Client: The site pairs exposed greasy side chains on a helix with charged and polar neighbours, so a binder has to cover the former while accommodating the latter. The target is an endoribonuclease L-PSP/chorismate mutase-like protein from leotiomyceta.

Target sequence: MSKTVQTVDLSNTAGLYYGPATVSSGRVLHISGQPGNMKNGYVPDDYESQIHLCLFNLRKLIIATGANIEHIAKLNVYIVNYDVSNRKHAKPSNRFFSRHRPAQTLGPVPKLAVPSWLIKIDAAIAFPQP

Starting minibinder, 83 residues: SNSGLLEVDDPEKADKVIDFLKEKHGLKITDKEIYSQNDTEVVLDLSKGDTQIRIIVRYPKEMLIFAKNGKKIIEDIKKFLNQ

Structure prediction before any mutation:
């Protein structure tokens, strides 16, 4: 059975929560950057809370369109004041993706559109072929 | 900071935590949503005044508890679960 999103397997990337590349076909859903907010727009002031909420908001959108996490082909992760020595997003991301390894770019940024936002994630989703 | 996060690696404790929040802190459930594409994920929002609690239960892996103006409530949940 062929997967809708196929991660390219390069053995030198073992143990990463993302893949070096993915191959997909079919219709593509492009998701706007999701912030780490609760209902009504409240954004916690801590980085860990925003990471978890951002991933939840992403999942909620994906499910609403009829796709799931394994259909994510590419992510772009924007992190304010990224600390390479303290990768707080890694464990939540690993739990979120389970065995799926989408292609990913992580970009440190000086700020996001709203000053309280510490993380934002956009994604490209490949729908299963009929 | 008035925000807080608690990660619980046992989603089966969700009902106990919800009952605790309602009984000891007077929180009321204001929303409940269920997402079940592959894994079941239940989201509950609870509030009292300016305090907001969100619980995300991800079966079978974990429960996440988020708080606006609820840092003490998060600490009380930790104590309740560790008894």
């Amino acid at each position: 059975m062929s997967k809708t999103v196929q991660t390219v397997d390069l053995s030198n990337t073992a143990g990463l929560y993302y893949g070096p590349a993915t191959v997909s076909s079919g219709r593509v859903l492009h998701i706007s950057g999701q912030p780490g907010n609760m209902k009504n727009g409240y954004v916690p002031d801590d980085y860990e809370s925003q990471i978890h909420l951002c991933l939840f908001n992403l999942r909620k959108l994906i499910i609403a369109t009829g796709a799931n996490i394994e259909h994510i082909a590419k992510l772009n992760v924007y992190i304010v004041n990224y600390d390479v020595s303290n990768r707080k997003h890694a464990k939540p991301s690993n739990r979120f993706f389970s065995r799926h390894r989408p292609a990913q770019t992580l970009g440190p940024v000086p700020k996001l559109a709203v000053p309280s936002w510490l993380i934002k994630i956009d994604a490209a989703i490949a729908f299963p072929q009929p | 900071s008035n925000s807080g996060l608690l990660e619980v690696d046992d989603p089966e404790k969700a009902d106990k935590v919800i009952d605790f929040l309602k009984e000891k802190h007077g929180l009321k459930i204001t929303d409940k949503e269920i997402y079940s594409q592959n894994d079941t994920e239940v989201v509950l929002d609870l509030s009292k005044g300016d305090t907001q609690i969100r619980i995300i239960v991800r079966y079978p892996k974990e429960m996440l508890i988020f708080a606006k103006n609820g840092k003490k409530i998060i600490e009380d949940i930790k104590k309740f679960l560790n008894q």

Consultant: Every structure and binding change I describe is a computational prediction, not an observation. Each variant is compared with the parent sequence, meaning the best design so far. Swaps are always in the binder, whose strands initially lie across the target helix bearing His52 and Phe56.

Client: What does p.Leu5Phe/p.Arg54Glu do?

Consultant: Predicted affinity is higher, and this becomes the parent sequence. On the first strand, Phe5 keeps leucine's packing against target Glu48 and Ser49 and adds His52. On the fourth, Arg54 lay against target Met38 and Lys39; Glu54 still touches Met38 and hydrogen-bonds to the Lys39 backbone. A broader ring could help, as could removing a positive charge beside a lysine, but their effects are not separated.

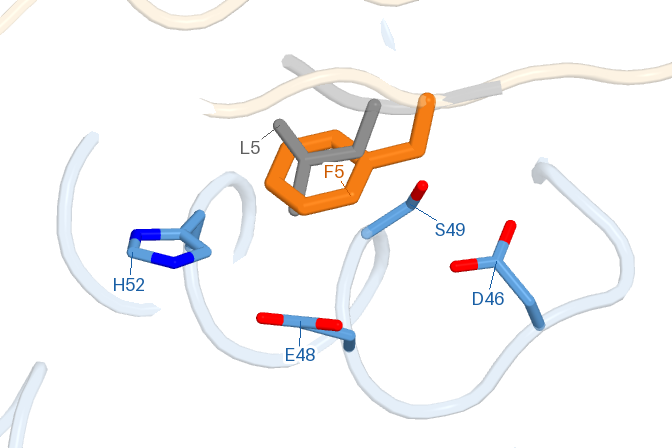
The p.Leu5Phe swap beside target Glu48, Ser49 and His52, with the old side chain gray, the new one orange and target residues blue. In every panel, a dashed line is a polar contact in that particular model; the discussion ignores those that don't recur across predictions.

Client: How does p.Ser1Arg/p.Phe66Ser fare?

Consultant: It is predicted to diminish binding greatly. In the parent sequence, Ser1 touches target Asp45, while Phe66, on the fifth strand, nestles against target Met38, Ser49, His52 and Leu53. The variant has no reliable docked arrangement to inspect. Trading a large hydrophobic ring for a small hydroxyl is a plausible cause, though Arg1 may contribute.

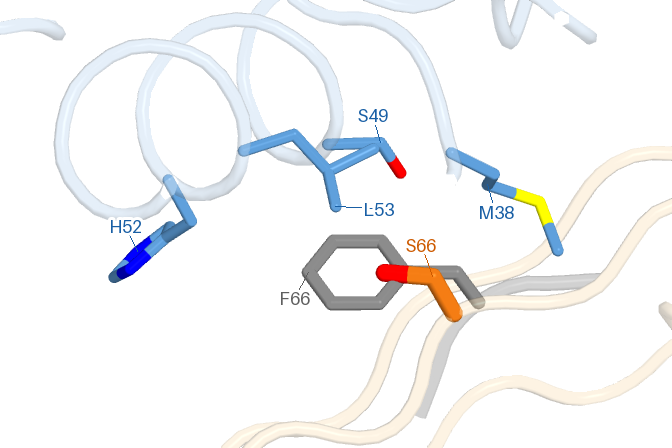
The p.Phe66Ser swap with target Met38, Ser49, His52 and Leu53.

Client: What about p.Asp31His/p.Asp45Asn?

Consultant: The pair is predicted to be neutral and is not kept. On the second strand, His31 replaces a salt bridge to target Lys39 with packing. On the third, binder Asp45 only grazed that lysine, and Asn45 rests against it. Binder Glu33 also loses its bridge to Lys39, so packing may be compensating for lost charge pairing.

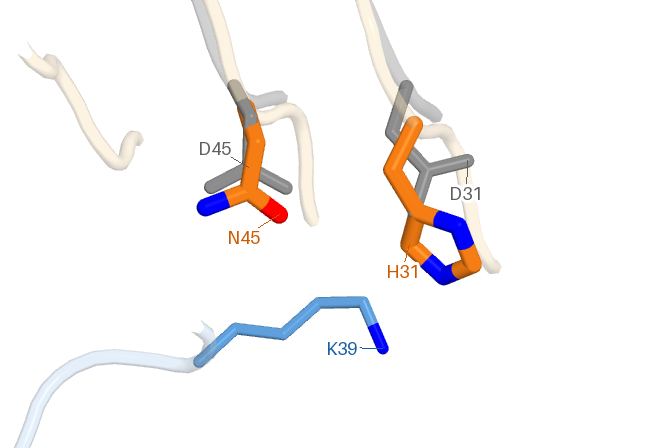
The p.Asp31His/p.Asp45Asn swaps around target Lys39.

Client: And p.Lys61Leu, in a loop?

Consultant: Predicted affinity is essentially unchanged, so the parent sequence stays. Lys61 only brushed target Arg95, and Leu61 makes no lasting contact. This position seems too peripheral for the lost charge to matter.

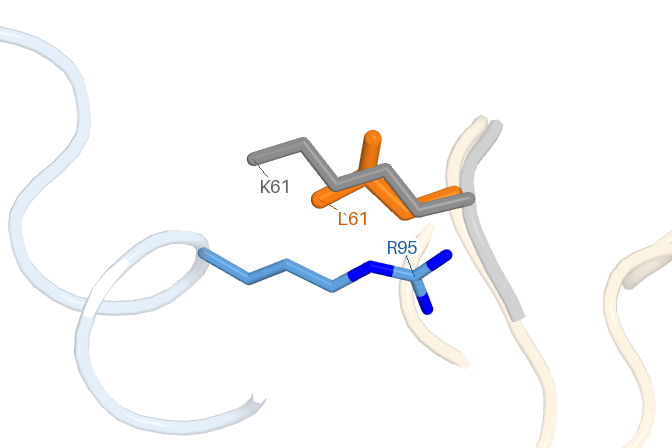
The p.Lys61Leu swap near target Arg95.

Client: What happens with p.Tyr35Trp/p.Asp45Trp?

Consultant: These swaps are predicted to be neutral and are set aside. Loop residue Tyr35 lay against target Phe56 and Lys60; Trp35 keeps Lys60 but exchanges Phe56 for Ile63. Binder Trp45 packs against target Lys39, while binder Glu33 loses its bridge there. The larger rings appear to redistribute contact without a net gain.

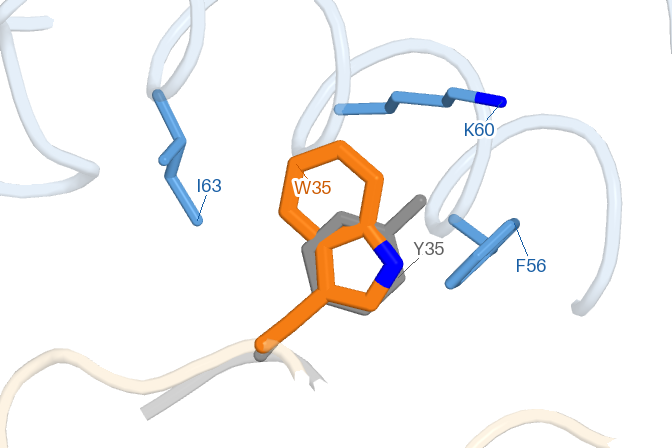
The p.Tyr35Trp swap with target Phe56, Lys60 and Ile63.

Client: How about p.Glu33Lys/p.Phe66Ile?

Consultant: Predicted affinity is lower, and the variant is dropped. Glu33, on the second strand, formed a salt bridge with target Lys39, whereas Lys33 sets positive against positive. Ile66 retains only target Leu53 from the ring's former partners. Either repulsion or the smaller, branched side chain could account for the loss.

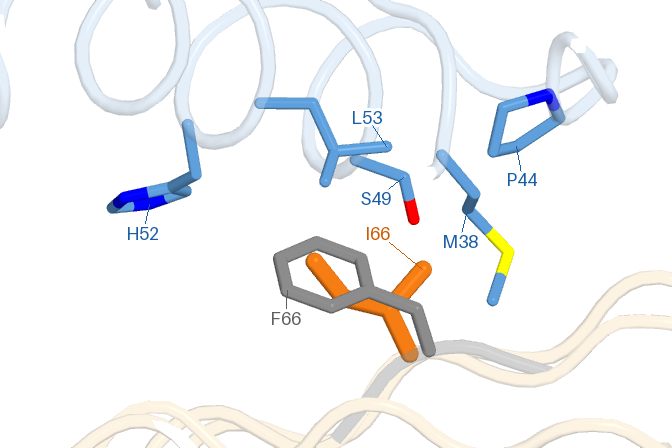
The p.Phe66Ile swap with target Met38, Ser49, His52 and Leu53.

Client: What is the result for p.Ser3Asn/p.Phe66Tyr?

Consultant: It is predicted to be strongly deleterious, and no dependable binding pose emerges. In the parent sequence, Ser3 fits against target Tyr42 and Pro44 and hydrogen-bonds to both the side chain and backbone of target Asp45. Asparagine may be too bulky there, or tyrosine's hydroxyl may not fit where Phe66 sits. The pair cannot tell us which.

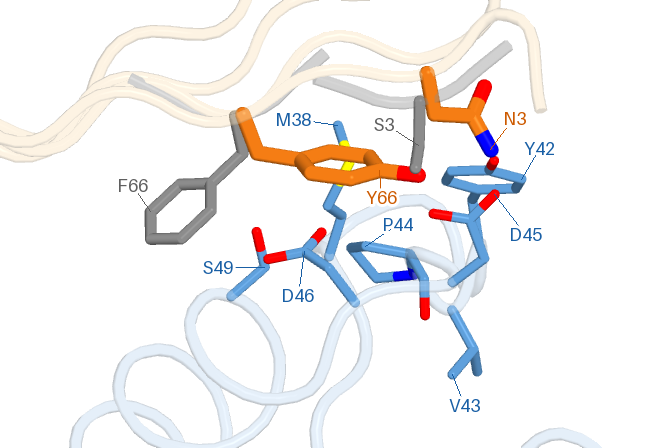
The p.Ser3Asn/p.Phe66Tyr swaps laid onto the parent sequence's pose, near target Met38, Tyr42, Pro44, Asp45 and Ser49.

Client: And p.Phe66Gln/p.Ala67Arg?

Consultant: This is predicted to diminish binding, so it is not retained. Gln66 hydrogen-bonds to target Ser49 and touches Leu53, but gives up Met38 and His52. Its neighbour Arg67 only skims target Tyr42, much as alanine did. My inference is that a new hydrogen bond does not repay the lost aromatic packing.

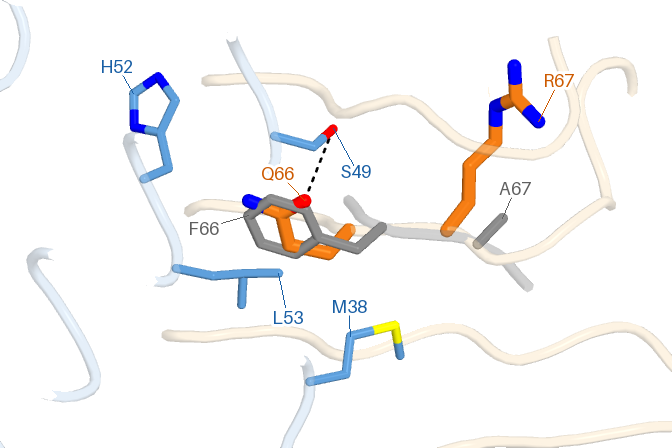
The p.Phe66Gln/p.Ala67Arg swaps with target Met38, Ser49, His52 and Leu53.

Client: What do the predictions say about p.Gln52Ala/p.Glu62Arg?

Consultant: The pair is predicted to be beneficial and joins the parent sequence. Ala52, on the fourth strand, loses glutamine's hydrogen bond to target Asn40. Loop residue Arg62 still packs against target Arg95, but a salt bridge becomes a like-charge pairing, and binder Asp9 loses its bridge to Arg95 too. Arginines can stack, yet these contacts do not explain the gain, and neither swap can be credited alone.

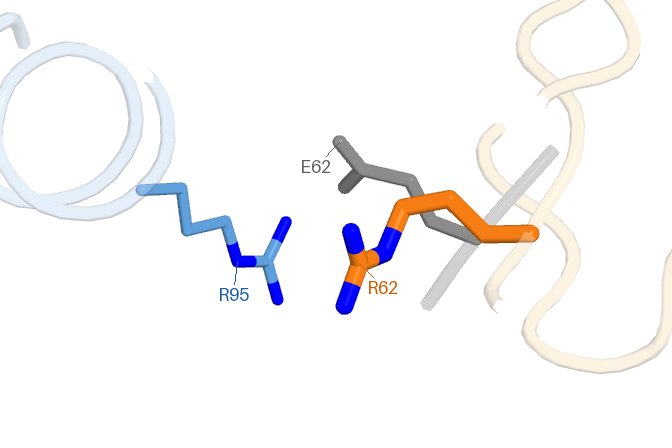
The p.Glu62Arg swap beside target Arg95.

Client: How does p.Phe5Tyr/p.Asp39Met compare?

Consultant: Predicted affinity is about the same, and neither swap is carried forward. Phe5 now lies against target Glu48 and His52; Tyr5 adds Ser49 and a hydrogen bond to His52. Binder Met39 packs against target Arg59, which the loop's aspartate scarcely reached. Binder Ser3 loses target Tyr42, which may offset those additions.

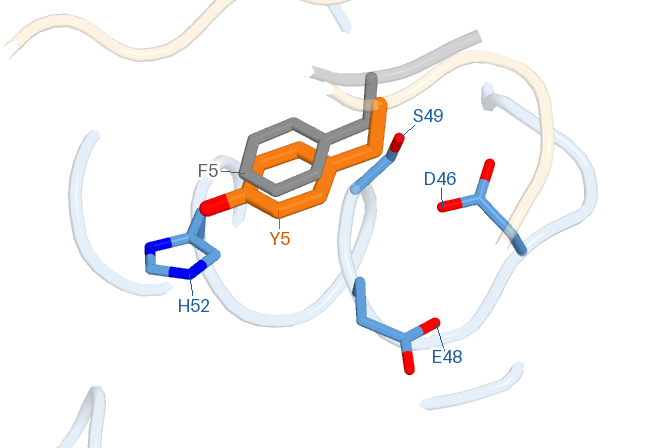
The p.Phe5Tyr swap with target Glu48, Ser49 and His52.

Client: What about p.Val57Thr?

Consultant: It is predicted to boost binding and enters the parent sequence. Neither valine nor threonine makes persistent target contact here. Elsewhere, binder Glu33 gains a salt bridge to target Lys60, binder Ser36 meets target Ile63, and binder Val43 meets target Lys39, while binder Gln37 loses its contacts. The similarly sized but more polar side chain may act indirectly, by adjusting how the binder sits.

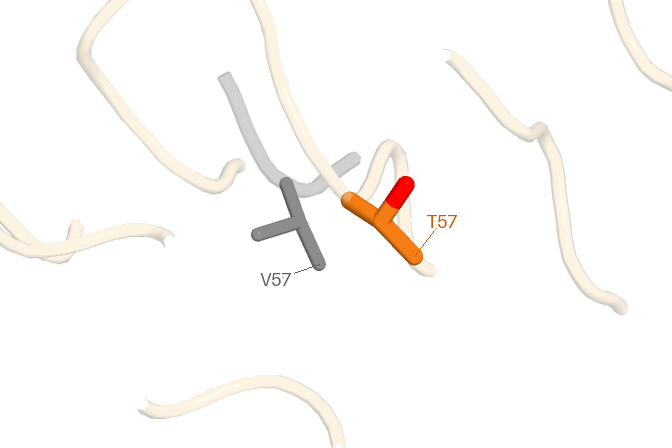
The p.Val57Thr swap, with no target residue close enough to be drawn.

Client: And p.Phe5Leu/p.Tyr59Ile?

Consultant: The prediction is neutral, leaving the parent sequence as it is. Leu5 covers target Glu48 and His52 as the ring did, plus Ser49. In its loop, binder Ile59 keeps tyrosine's packing against target Phe56 and Arg59. Neither position appears to require a ring, which hints that Glu54 mattered more than Phe5 in their earlier pairing.

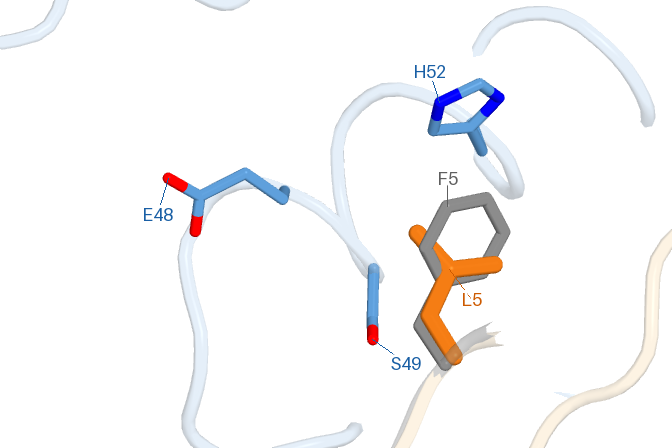
The p.Phe5Leu swap with target Glu48, Ser49 and His52.

Client: What does p.Glu7Arg/p.Ile56Val do?

Consultant: Predicted affinity is much lower, and the variant is discarded. Glu7, on the first strand, forms a salt bridge with target Arg95 in the parent sequence. Arg7 puts a like charge there instead, and binder Arg62 loses its packing against Arg95. On the fourth strand, Val56 still touches target Phe56, as isoleucine did. Crowded positive charge is the likelier culprit, although the smaller valine could share the blame.

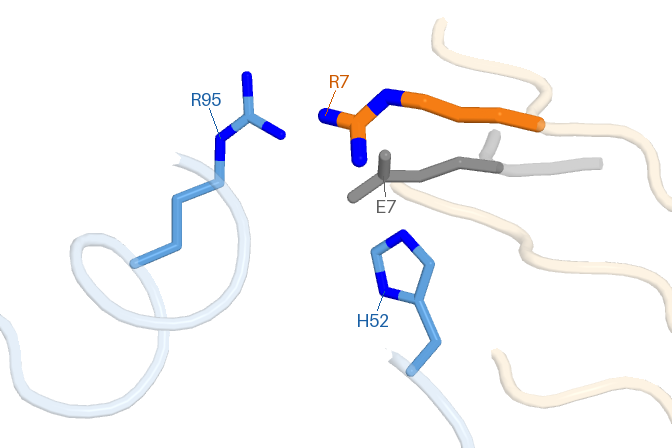
The p.Glu7Arg swap with target His52 and Arg95.

Client: How does p.Leu64Phe/p.Phe66Met fare?

Consultant: It is predicted to be highly deleterious. Phe64, on the fifth strand, touches target His52 just as leucine did. Met66 keeps target Met38 and Leu53 but loses Ser49 and His52, and binder Ser3 loses its hydrogen bond to the backbone of target Asp45. A flexible hydrophobic chain seems a poor substitute for the flat ring, even with another ring added nearby.

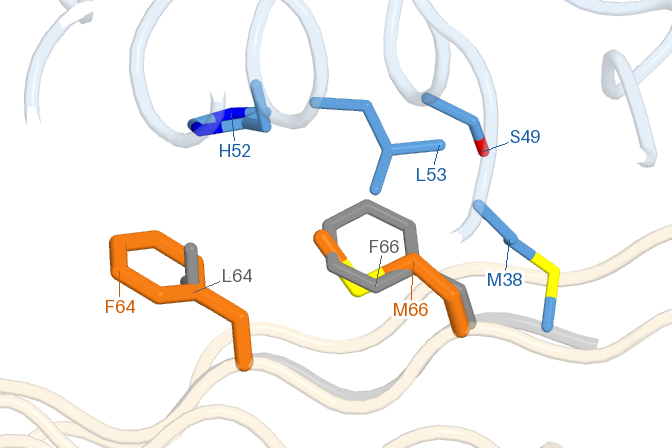
The p.Leu64Phe/p.Phe66Met swaps with target Met38, Ser49, His52 and Leu53.

Client: What about p.Tyr35Met?

Consultant: This swap is predicted to diminish binding and is not kept. Met35 touches the same target residues as tyrosine, Phe56 and Lys60, though binder Ser36 and Val43 lose their contacts with target Ile63 and Lys39. Since tryptophan was tolerated in a paired swap, a broad, rigid aromatic face may be what suits this position.

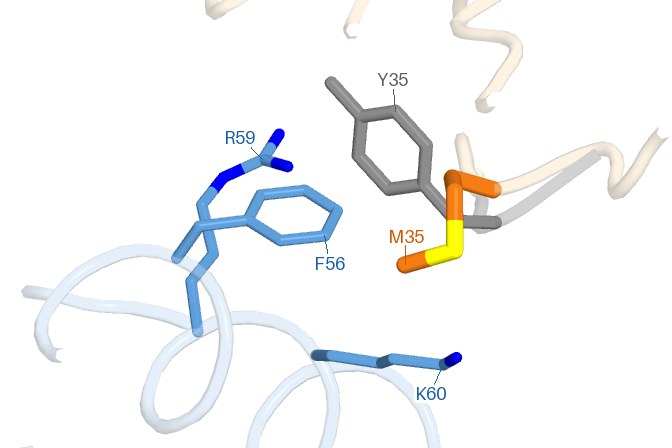
The p.Tyr35Met swap with target Phe56, Arg59 and Lys60.

Client: And p.Tyr59Phe?

Consultant: Predicted affinity hardly moves, so tyrosine stays. Binder Phe59 keeps target Phe56 and Arg59 and also reaches Leu55 and Phe96. The hydroxyl seems dispensable, and touching more residues does not by itself improve the prediction.

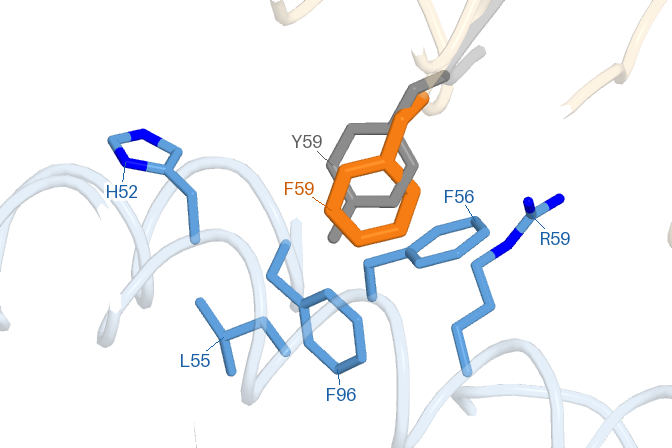
The p.Tyr59Phe swap with target Leu55, Phe56, Arg59 and Phe96.

Client: What happens with p.Glu7Asp/p.Phe66Met?

Consultant: Predicted affinity is far lower, and the parent sequence stands. The shorter Asp7 preserves the salt bridge to target Arg95, while Met66 again loses target Ser49 and His52. A large drop with two different partner swaps points toward methionine as the cause, though it never appears alone.

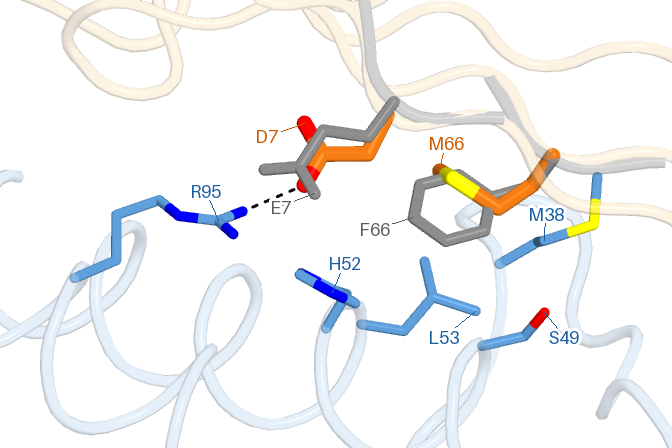
The p.Glu7Asp/p.Phe66Met swaps with target Met38, Ser49, His52, Leu53 and Arg95.

Client: How about p.Glu33Leu?

Consultant: It is predicted to be deleterious and is left out. Glu33 both packs against and forms salt bridges with target Lys39 and Lys60; Leu33 keeps only the packing against Lys39. Binder Asp45 picks up a bridge to that lysine, apparently without making up the difference. Together with the earlier lysine swap, this suggests that negative charge matters here.

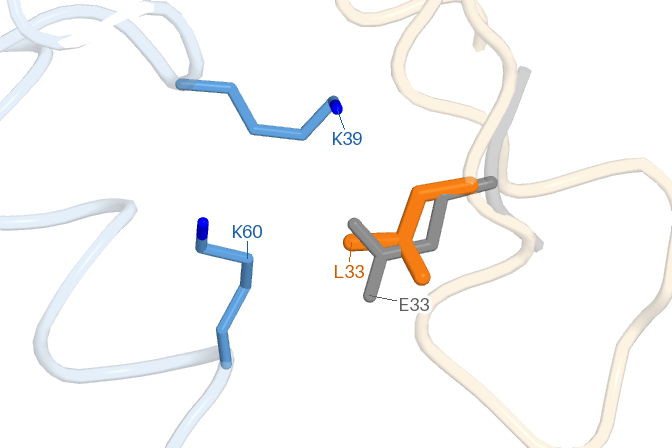
The p.Glu33Leu swap with target Lys39 and Lys60.

Client: Which design comes out best overall?

Consultant: The one carrying p.Leu5Phe/p.Gln52Ala/p.Arg54Glu/p.Val57Thr/p.Glu62Arg. Its predicted affinity is far higher than the starting design's, and its interface is modelled with confidence.

Final sequence: SNSGFLEVDDPEKADKVIDFLKEKHGLKITDKEIYSQNDTEVVLDLSKGDTAIEIITRYPKRMLIFAKNGKKIIEDIKKFLNQ

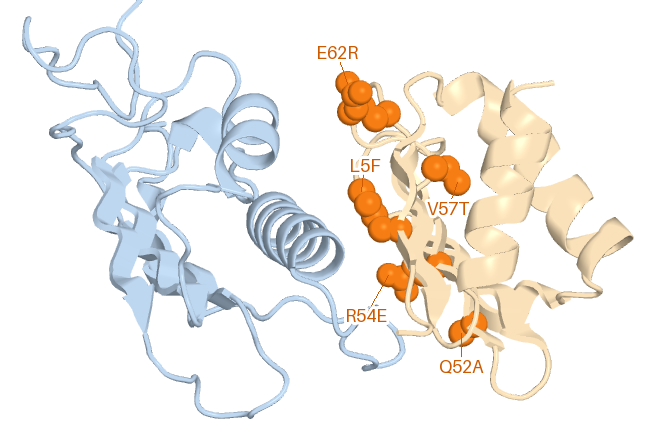
The whole final complex, with the target pale blue, the binder pale orange and side chains that differ from the start shown as orange spheres.

Client: So what does this target want from a binder?

Consultant: The predictions favor phenylalanine at binder position 66, against target Met38, Ser49, His52 and Leu53. Every variant replacing it fares worse, although each also carries another swap. They favor an aromatic residue at binder position 35, over target Phe56 and Lys60, and glutamate at 33, between target Lys39 and Lys60. Less directly, they support an acid at binder position 7 facing target Arg95, and a small hydrogen-bonding serine at 3 beside target Asp45.

Binder positions 5 and 59 accept either aromatic or aliphatic packing. Thr57 is worth keeping despite making no steady contact, as are Glu54, Ala52 and Arg62, whose individual contributions remain unresolved. The predictions argue against replacing the rings at 35 and 66 with flexible chains, removing the acid at 33, or placing positive charge at 7 or 33.